Antibody Fv variants against archaeal ThiS

ThiS is a small sulfur-carrier protein of thiamine biosynthesis. The site on this archaeal ThiS comprised the N-terminal strands, the loop between them and nearby strands bearing charged side chains. All structures and changes in binding described here were computed, and none was measured.

Target: MVLVRRIGSQESQKYELSEGARIIDLLEKTEFNTETVVVRQNGKIVPEEEQLEDGDELELIPVVSGG

Starting Fv: VH: QVQLVQSGAEVKKPGSSVKVSCKASGGISDNLVLGWVRQAPGQGLEWVGSVDAKYDIANYARKFQGRVTITADKSSNIAYMELTSLRFEDTAVYYCARWNVRRKKSDDDSDDDDFAVWGQGTTVTVSS VL: QSALTQPPSASGSPGQSVTISCTGTYNNILKNQFVSWYQQHAGKVPKLMIFEDSRRPSGVPDRFSGSKSGNTASLTVSGLQAEDEADYYCSSWDSSLNQEVFGGGTKLTVL

Here is the predicted structure of the unmutated complex.
Amino acid sequence: MVLVRRIGSQESQKYELSEGARIIDLLEKTEFNTETVVVRQNGKIVPEEEQLEDGDELELIPVVSGG
Amino acid sequence: QVQLVQSGAEVKKPGSSVKVSCKASGGISDNLVLGWVRQAPGQGLEWVGSVDAKYDIANYARKFQGRVTITADKSSNIAYMELTSLRFEDTAVYYCARWNVRRKKSDDDSDDDDFAVWGQGTTVTVSS
Amino acid sequence: QSALTQPPSASGSPGQSVTISCTGTYNNILKNQFVSWYQQHAGKVPKLMIFEDSRRPSGVPDRFSGSKSGNTASLTVSGLQAEDEADYYCSSWDSSLNQEVFGGGTKLTVL
Repeated sequence: MVLVRRIGSQESQKYELSEGARIIDLLEKTEFNTETVVVRQNGKIVPEEEQLEDGDELELIPVVSGG
Repeated sequence: QVQLVQSGAEVKKPGSSVKVSCKASGGISDNLVLGWVRQAPGQGLEWVGSVDAKYDIANYARKFQGRVTITADKSSNIAYMELTSLRFEDTAVYYCARWNVRRKKSDDDSDDDDFAVWGQGTTVTVSS
Repeated sequence: QSALTQPPSASGSPGQSVTISCTGTYNNILKNQFVSWYQQHAGKVPKLMIFEDSRRPSGVPDRFSGSKSGNTASLTVSGLQAEDEADYYCSSWDSSLNQEVFGGGTKLTVL
């Protein structure tokens, strides 16, 4: 199970993991994809191929001009 | 312990703007989300928007898109909400609130749960 | 209309249990979303009572409990006391709107 927070949200969402699930598999359960967000896994920006682990905390950072 | 202290009541005319401040006595750390919630007289709670203190990225309720700007200034420890093109229905008490967020996997779920600390509210009255 | 529907009122006698529901107006809006519950006494600021569906902040008595099943969250107040008389709001993230939403609120009366 992982916790996912969309930047700008106060609350996290929880997602169940299949064994061997990757970031791209998680994004398929959301309205986002690699063109709309950058993923930070436990504080580090990671590529979509990165494997998820139970208890991971993910932040979905919108792809926008400027912060 | 963090306290949120808001600016004083405002009386505004339709079509004008208001900027409400919210000072965080404990500072604005990278782990905070600062949100704004309003309540019209006799009505329920309504989310206006929030800003993430680490990324400086705001999110707004669709109803307010284009009329609201929410910011946080870490150097002064003040968050702001500015609402423009005021209408009579914008008359409400405006609350700031802070939320702690986890950004990394933790070995320990903290029992210290300052997840929502609220300011005292700022009354904005839109009247002609 | 709110994305989260609550009954406008609920009541109970001292010592009884009362359950307040919070149902998403869209299919599965609450499935992957944490739900929070807020208590607001008349003229006061809201107070967080439940977060992450069922967790209590420090200082909230354990007679307040939260649960969620499918698209409906519930707040249960057991051992009802006079000071529990207040408005109660659920809240959650709405992925389709990309925003937080509150339920319309439930006025709890202690008879």

Binder residues are marked HC (heavy chain) or LC (light chain) and numbered sequentially along each chain, without an antibody numbering scheme. Unmarked residues belong to ThiS. Each variant was made from and compared with the template, the best design up to that point.

HC N59D with HC R102I was predicted to be deleterious. In the starting Fv, HC Asn59 in CDR-H2 had rested against Gly8, and HC Arg102 in CDR-H3 had formed a salt bridge with Glu57. Isoleucine cannot make that bridge, but the variant could not be placed reliably and neither mutation could be singled out.

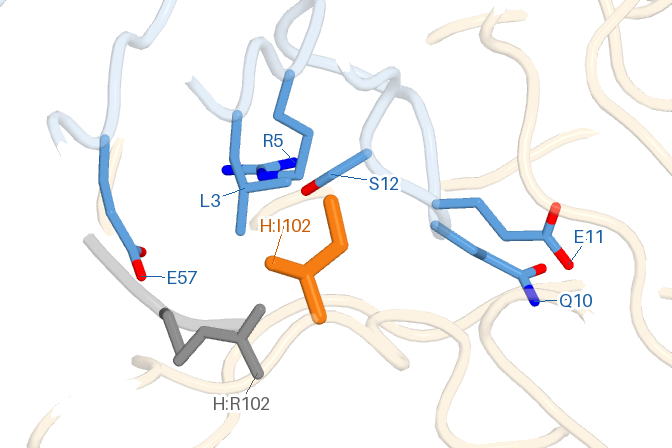
HC R102I near Arg5 and Glu57, overlaid on the template's pose, with the old side chain gray, the new one orange and target residues blue. Only one of the repeated predictions is pictured each time, with dashes for its possible hydrogen bonds; the description keeps to bonds found in a majority of the models.

HC N59Y alone gave a poorer predicted binder. A large ring replaced the small amide beside Gly8 and may have been hard to accommodate, though the uncertain pose left this open.

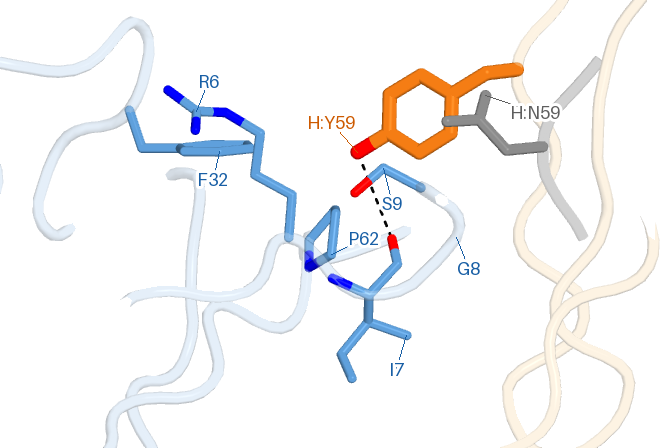
HC N59Y with Arg6, Ile7, Gly8 and Ser9.

HC G35A, in CDR-H1, was predicted to be deleterious. The glycine had only grazed Gln10. An added methyl group might have crowded that spot, but no dependable model emerged to show it.

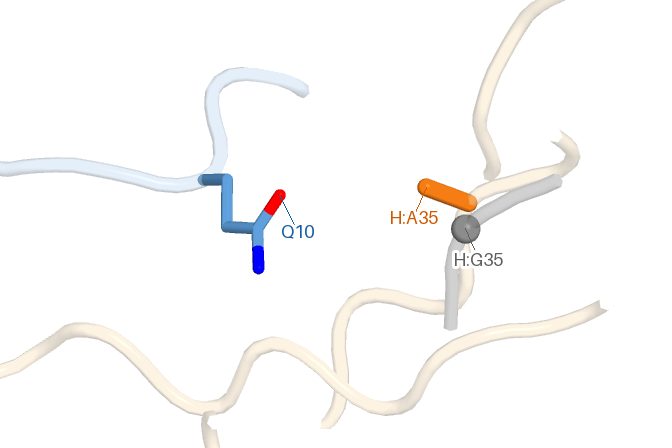
HC G35A with Gln10.

Combining HC Y55G and LC N32D produced a poorer predicted binder, with no reliable pose. HC Tyr55 in CDR-H2 had lain against Ile7, Arg40, Glu59 and Ile61, hydrogen bonding to the charged pair. LC Asn32 in CDR-L1 had touched Tyr15 and made a backbone hydrogen bond with Lys14. Losing the ring was a plausible cause, although it was not tested separately.

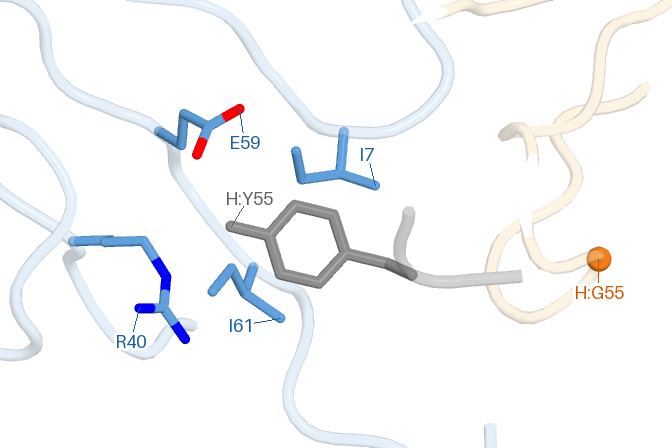
HC Y55G overlaid on the template's pose, with Ile7, Arg40, Glu59 and Ile61.

HC N59P with LC D53E was predicted to be deleterious. Proline constrained the backbone next to Gly8, while glutamate lengthened the CDR-L2 side chain that had formed a salt bridge with Lys14. Either could have disturbed the fit, and the pose was too uncertain to tell.

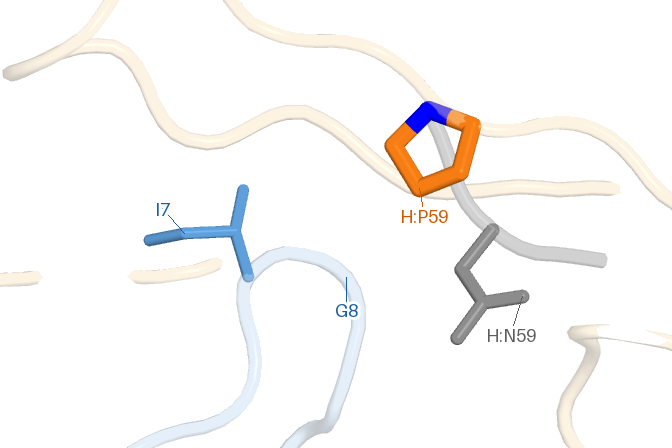
HC N59P with Ile7 and Gly8.

HC K54E together with HC F115Y was predicted to be beneficial, and this variant became the template. Neither original residue had made a lasting contact. HC Glu54 in CDR-H2 formed a salt bridge with Arg40, despite lying near the like-charged Glu59, and HC Tyr115 in CDR-H3 hydrogen bonded to the Gln10 backbone. These gains apparently outweighed losses that included the bridge from HC Arg102 to Glu57.

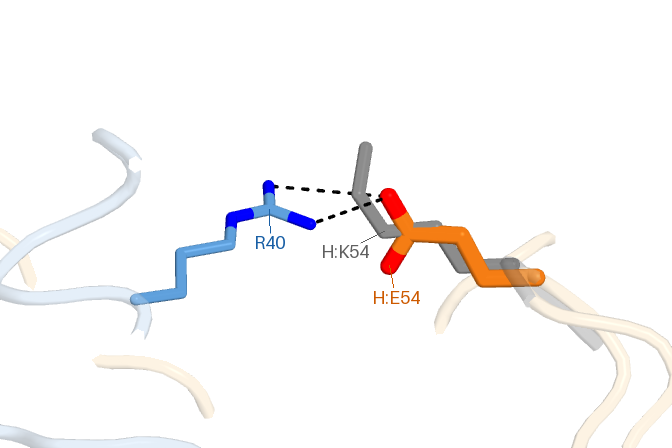
HC K54E with Arg40.

The reversion HC Y115F gave a poorer predicted binder that could not be positioned with confidence. It removed only the hydroxyl that had reached the Gln10 backbone, suggesting that this group contributed to the preceding gain.

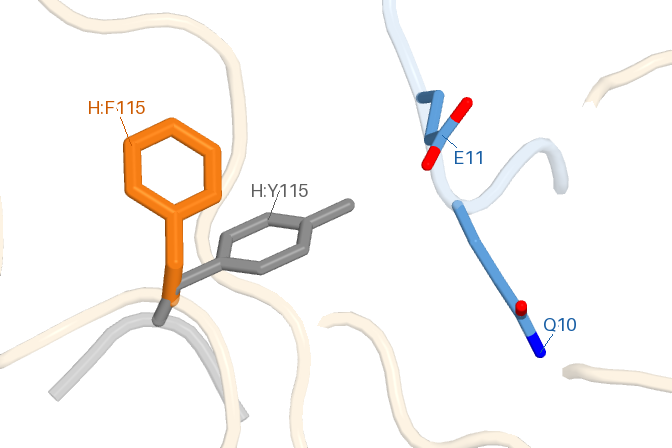
HC Y115F with Gln10 and Glu11.

HC K104Y, in CDR-H3, yielded a better predicted binder and was carried forward. The lysine had held no stable contact in the template. Tyrosine settled against Asn42, Gly43 and Glu57 and hydrogen bonded to Arg40 and Glu59, while its backbone bonded to Glu57. A rigid ring with a polar tip seemed well suited to this surface of mixed charge. The framework residue HC Trp47 also gained a hydrogen bond to Gln10.

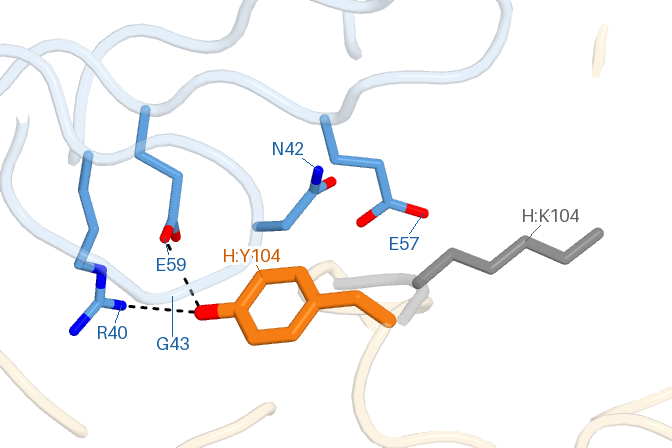
HC K104Y with Arg40, Asn42, Gly43, Glu57 and Glu59.

HC V101F was predicted to be strongly deleterious. This CDR-H3 valine had fitted against Arg5 and Gln10. The space was probably too tight for a phenyl ring, though no trustworthy pose was available to confirm a clash.

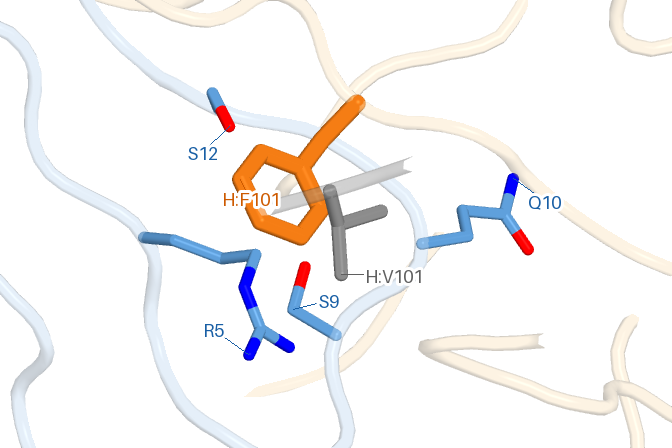
HC V101F with Arg5, Ser9, Gln10 and Ser12.

HC I57W, in CDR-H2, made a much better predicted binder and became the template. Isoleucine had touched only Ile7, whereas tryptophan reached both Ile7 and Pro62, presumably burying more nonpolar surface. Contacts shifted elsewhere too: LC Gln33 and LC Phe34 engaged Glu11 and LC Trp93 met Gly8, while HC Asn59 lost a hydrogen bond to the Gly8 backbone.

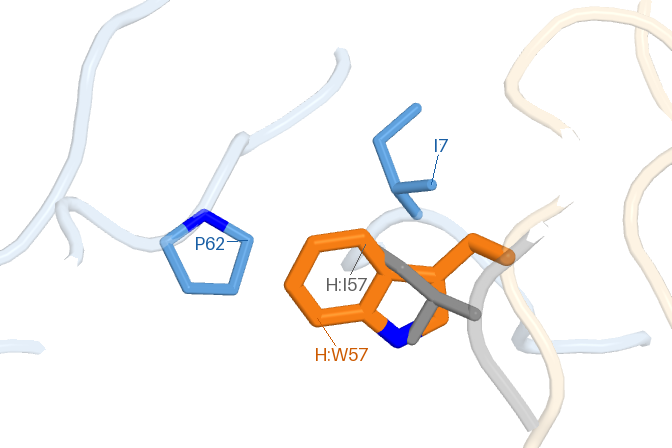
HC I57W with Ile7 and Pro62.

LC W93R, in CDR-L3, was predicted to be roughly neutral and was not kept. Tryptophan had covered Gly8 and Ser9. Arginine instead hydrogen bonded to Ser9 and formed a salt bridge with Glu31, but came close to the positive Arg6. Repulsion and lost packing may have cancelled the polar gains.

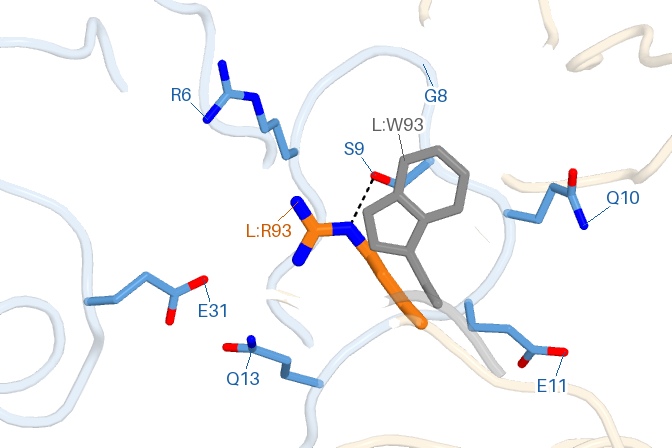
LC W93R with Arg6, Gly8, Ser9 and Glu31.

A poorer predicted binder resulted from HC Y115H. The tyrosine's hydrogen bond to the Gln10 backbone disappeared, and histidine found no lasting contact of its own. As phenylalanine had also fallen short, the position appeared to need both the reach and the hydroxyl of tyrosine.

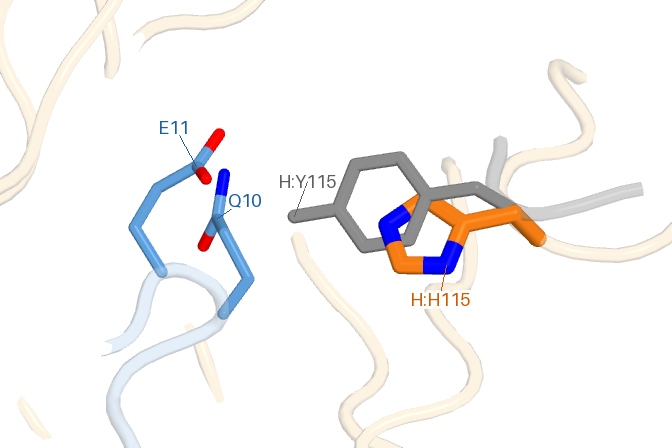
HC Y115H with Gln10 and Glu11.

HC D52H, in CDR-H2, was predicted to be strongly deleterious. The aspartate had formed a salt bridge with Arg5 and nestled against Ile7. Histidine is bulkier and lacks the negative charge, which likely broke this pairing, although the variant's placement was unreliable.

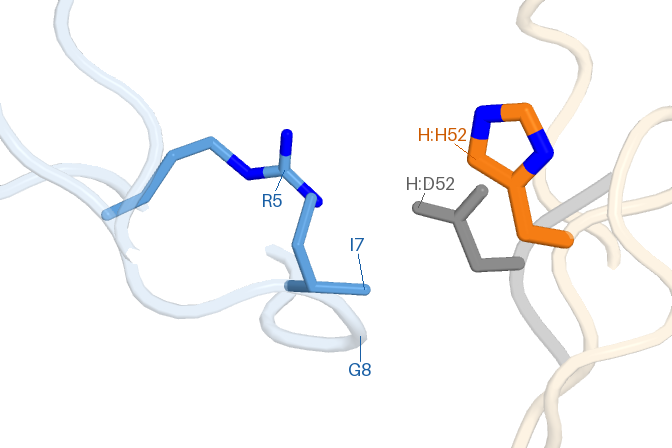
HC D52H overlaid on the template's pose, with Arg5, Ile7 and Gly8.

HC D52G with LC F34H gave a much poorer predicted binder and no credible pose. Glycine removed the charge facing Arg5. Histidine put a more polar ring in place of LC Phe34 in CDR-L1, which had contacted Leu3, Glu11, Ser12 and Lys14. The result was consistent with a need for the aspartate, but the two effects could not be separated.

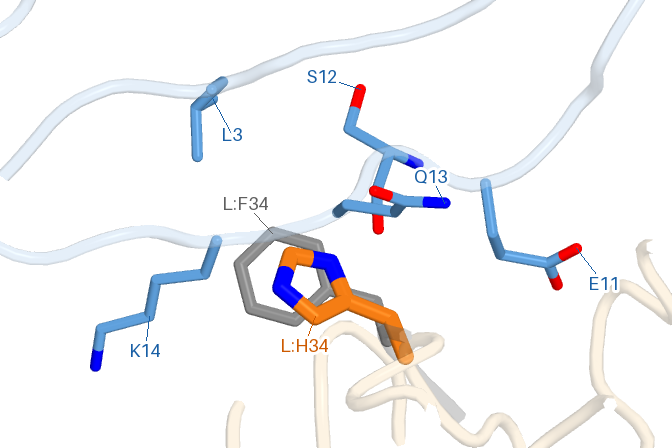
LC F34H overlaid on the template's pose, with Leu3, Glu11, Ser12 and Lys14.

HC Y104W was predicted to be deleterious. Tryptophan still lay against Asn42, Gly43 and Glu57 but lost the tyrosine's hydrogen bonds to Arg40 and Glu59, and the bond from HC Trp47 to Gln10 also went. Aromatic packing alone seemed insufficient here.

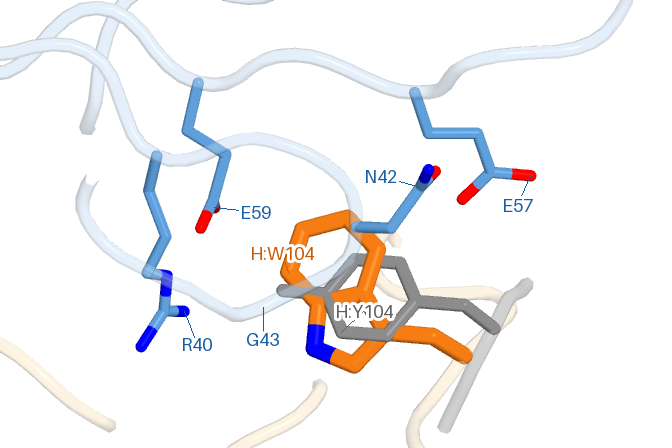
HC Y104W with Arg40, Asn42, Gly43, Glu57 and Glu59.

The charge reversal HC R102E produced a much poorer predicted binder. In this template, the arginine formed a salt bridge with Glu59 while lying near Arg5 and Arg40. Those basic neighbors might seem to invite an acid, but glutamate would forfeit the bridge and face Glu59 with a like charge. Without a dependable pose, this explanation remained tentative.

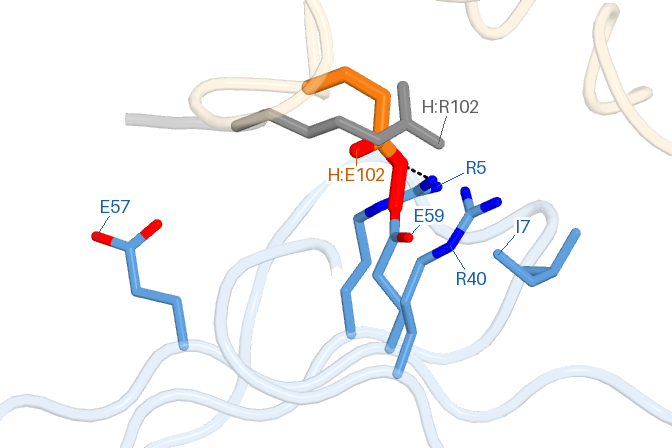
HC R102E with Arg5, Arg40, Glu57 and Glu59.

HC N59Y with LC Q33M was predicted to be deleterious. HC Asn59 had by then only brushed Ile7 and Gly8, whereas tyrosine bonded to the Ile7 backbone and leaned on Gly8. In CDR-L1, methionine touched Gln13 but gave up the glutamine's hydrogen bonds to the backbone of Glu11 and Ser12. That loss may have mattered, but HC N59Y had already fared worse alone on the starting Fv, so the cause stayed unresolved.

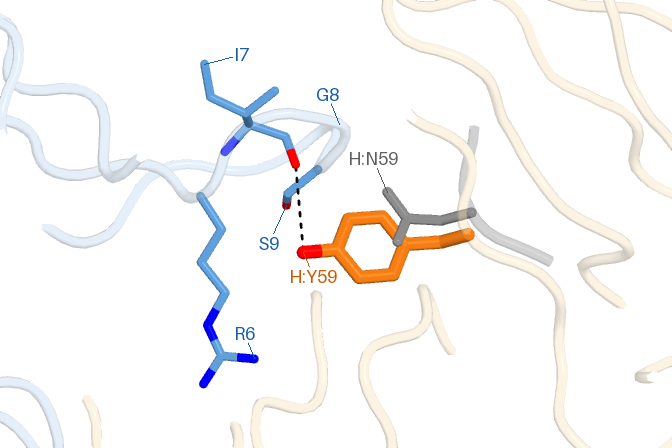
HC N59Y with Arg6, Ile7, Gly8 and Ser9.

The best design overall carried HC K54E, I57W, K104Y and F115Y, with an unchanged light chain. It was a much better predicted binder than the starting Fv, and its interface was modelled with moderate confidence.

Final Fv: VH: QVQLVQSGAEVKKPGSSVKVSCKASGGISDNLVLGWVRQAPGQGLEWVGSVDAEYDWANYARKFQGRVTITADKSSNIAYMELTSLRFEDTAVYYCARWNVRRYKSDDDSDDDDYAVWGQGTTVTVSS VL: QSALTQPPSASGSPGQSVTISCTGTYNNILKNQFVSWYQQHAGKVPKLMIFEDSRRPSGVPDRFSGSKSGNTASLTVSGLQAEDEADYYCSSWDSSLNQEVFGGGTKLTVL

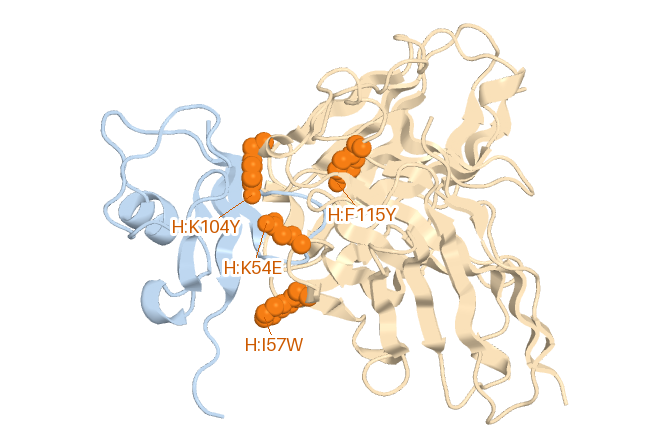
The final complex, with ThiS pale blue, the Fv pale orange and side chains that differ from the start as orange spheres.

Overall, the predictions favored a broad aromatic at HC 57 to cover Ile7 and Pro62, and tyrosines at HC 104 and HC 115 to hydrogen bond with the Arg40 and Glu59 pair and the Gln10 backbone, respectively. They also favored matched charges, with HC Asp52 facing Arg5 and HC Arg102 facing Glu59. HC Glu54 added a bridge to Arg40, although its own benefit was never isolated. HC Tyr55 and LC Asn32, Gln33 and Phe34 supplied packing and hydrogen bonds that appeared worth keeping, but were changed only in double mutants. LC 93 tolerated either tryptophan or arginine.

The predictions argued against added bulk at HC 35 and HC 101, near Gln10, and against removing the hydroxyls at HC 104 and HC 115 or the charges at HC 52 and HC 102. No variant that replaced HC Asn59 improved on its template.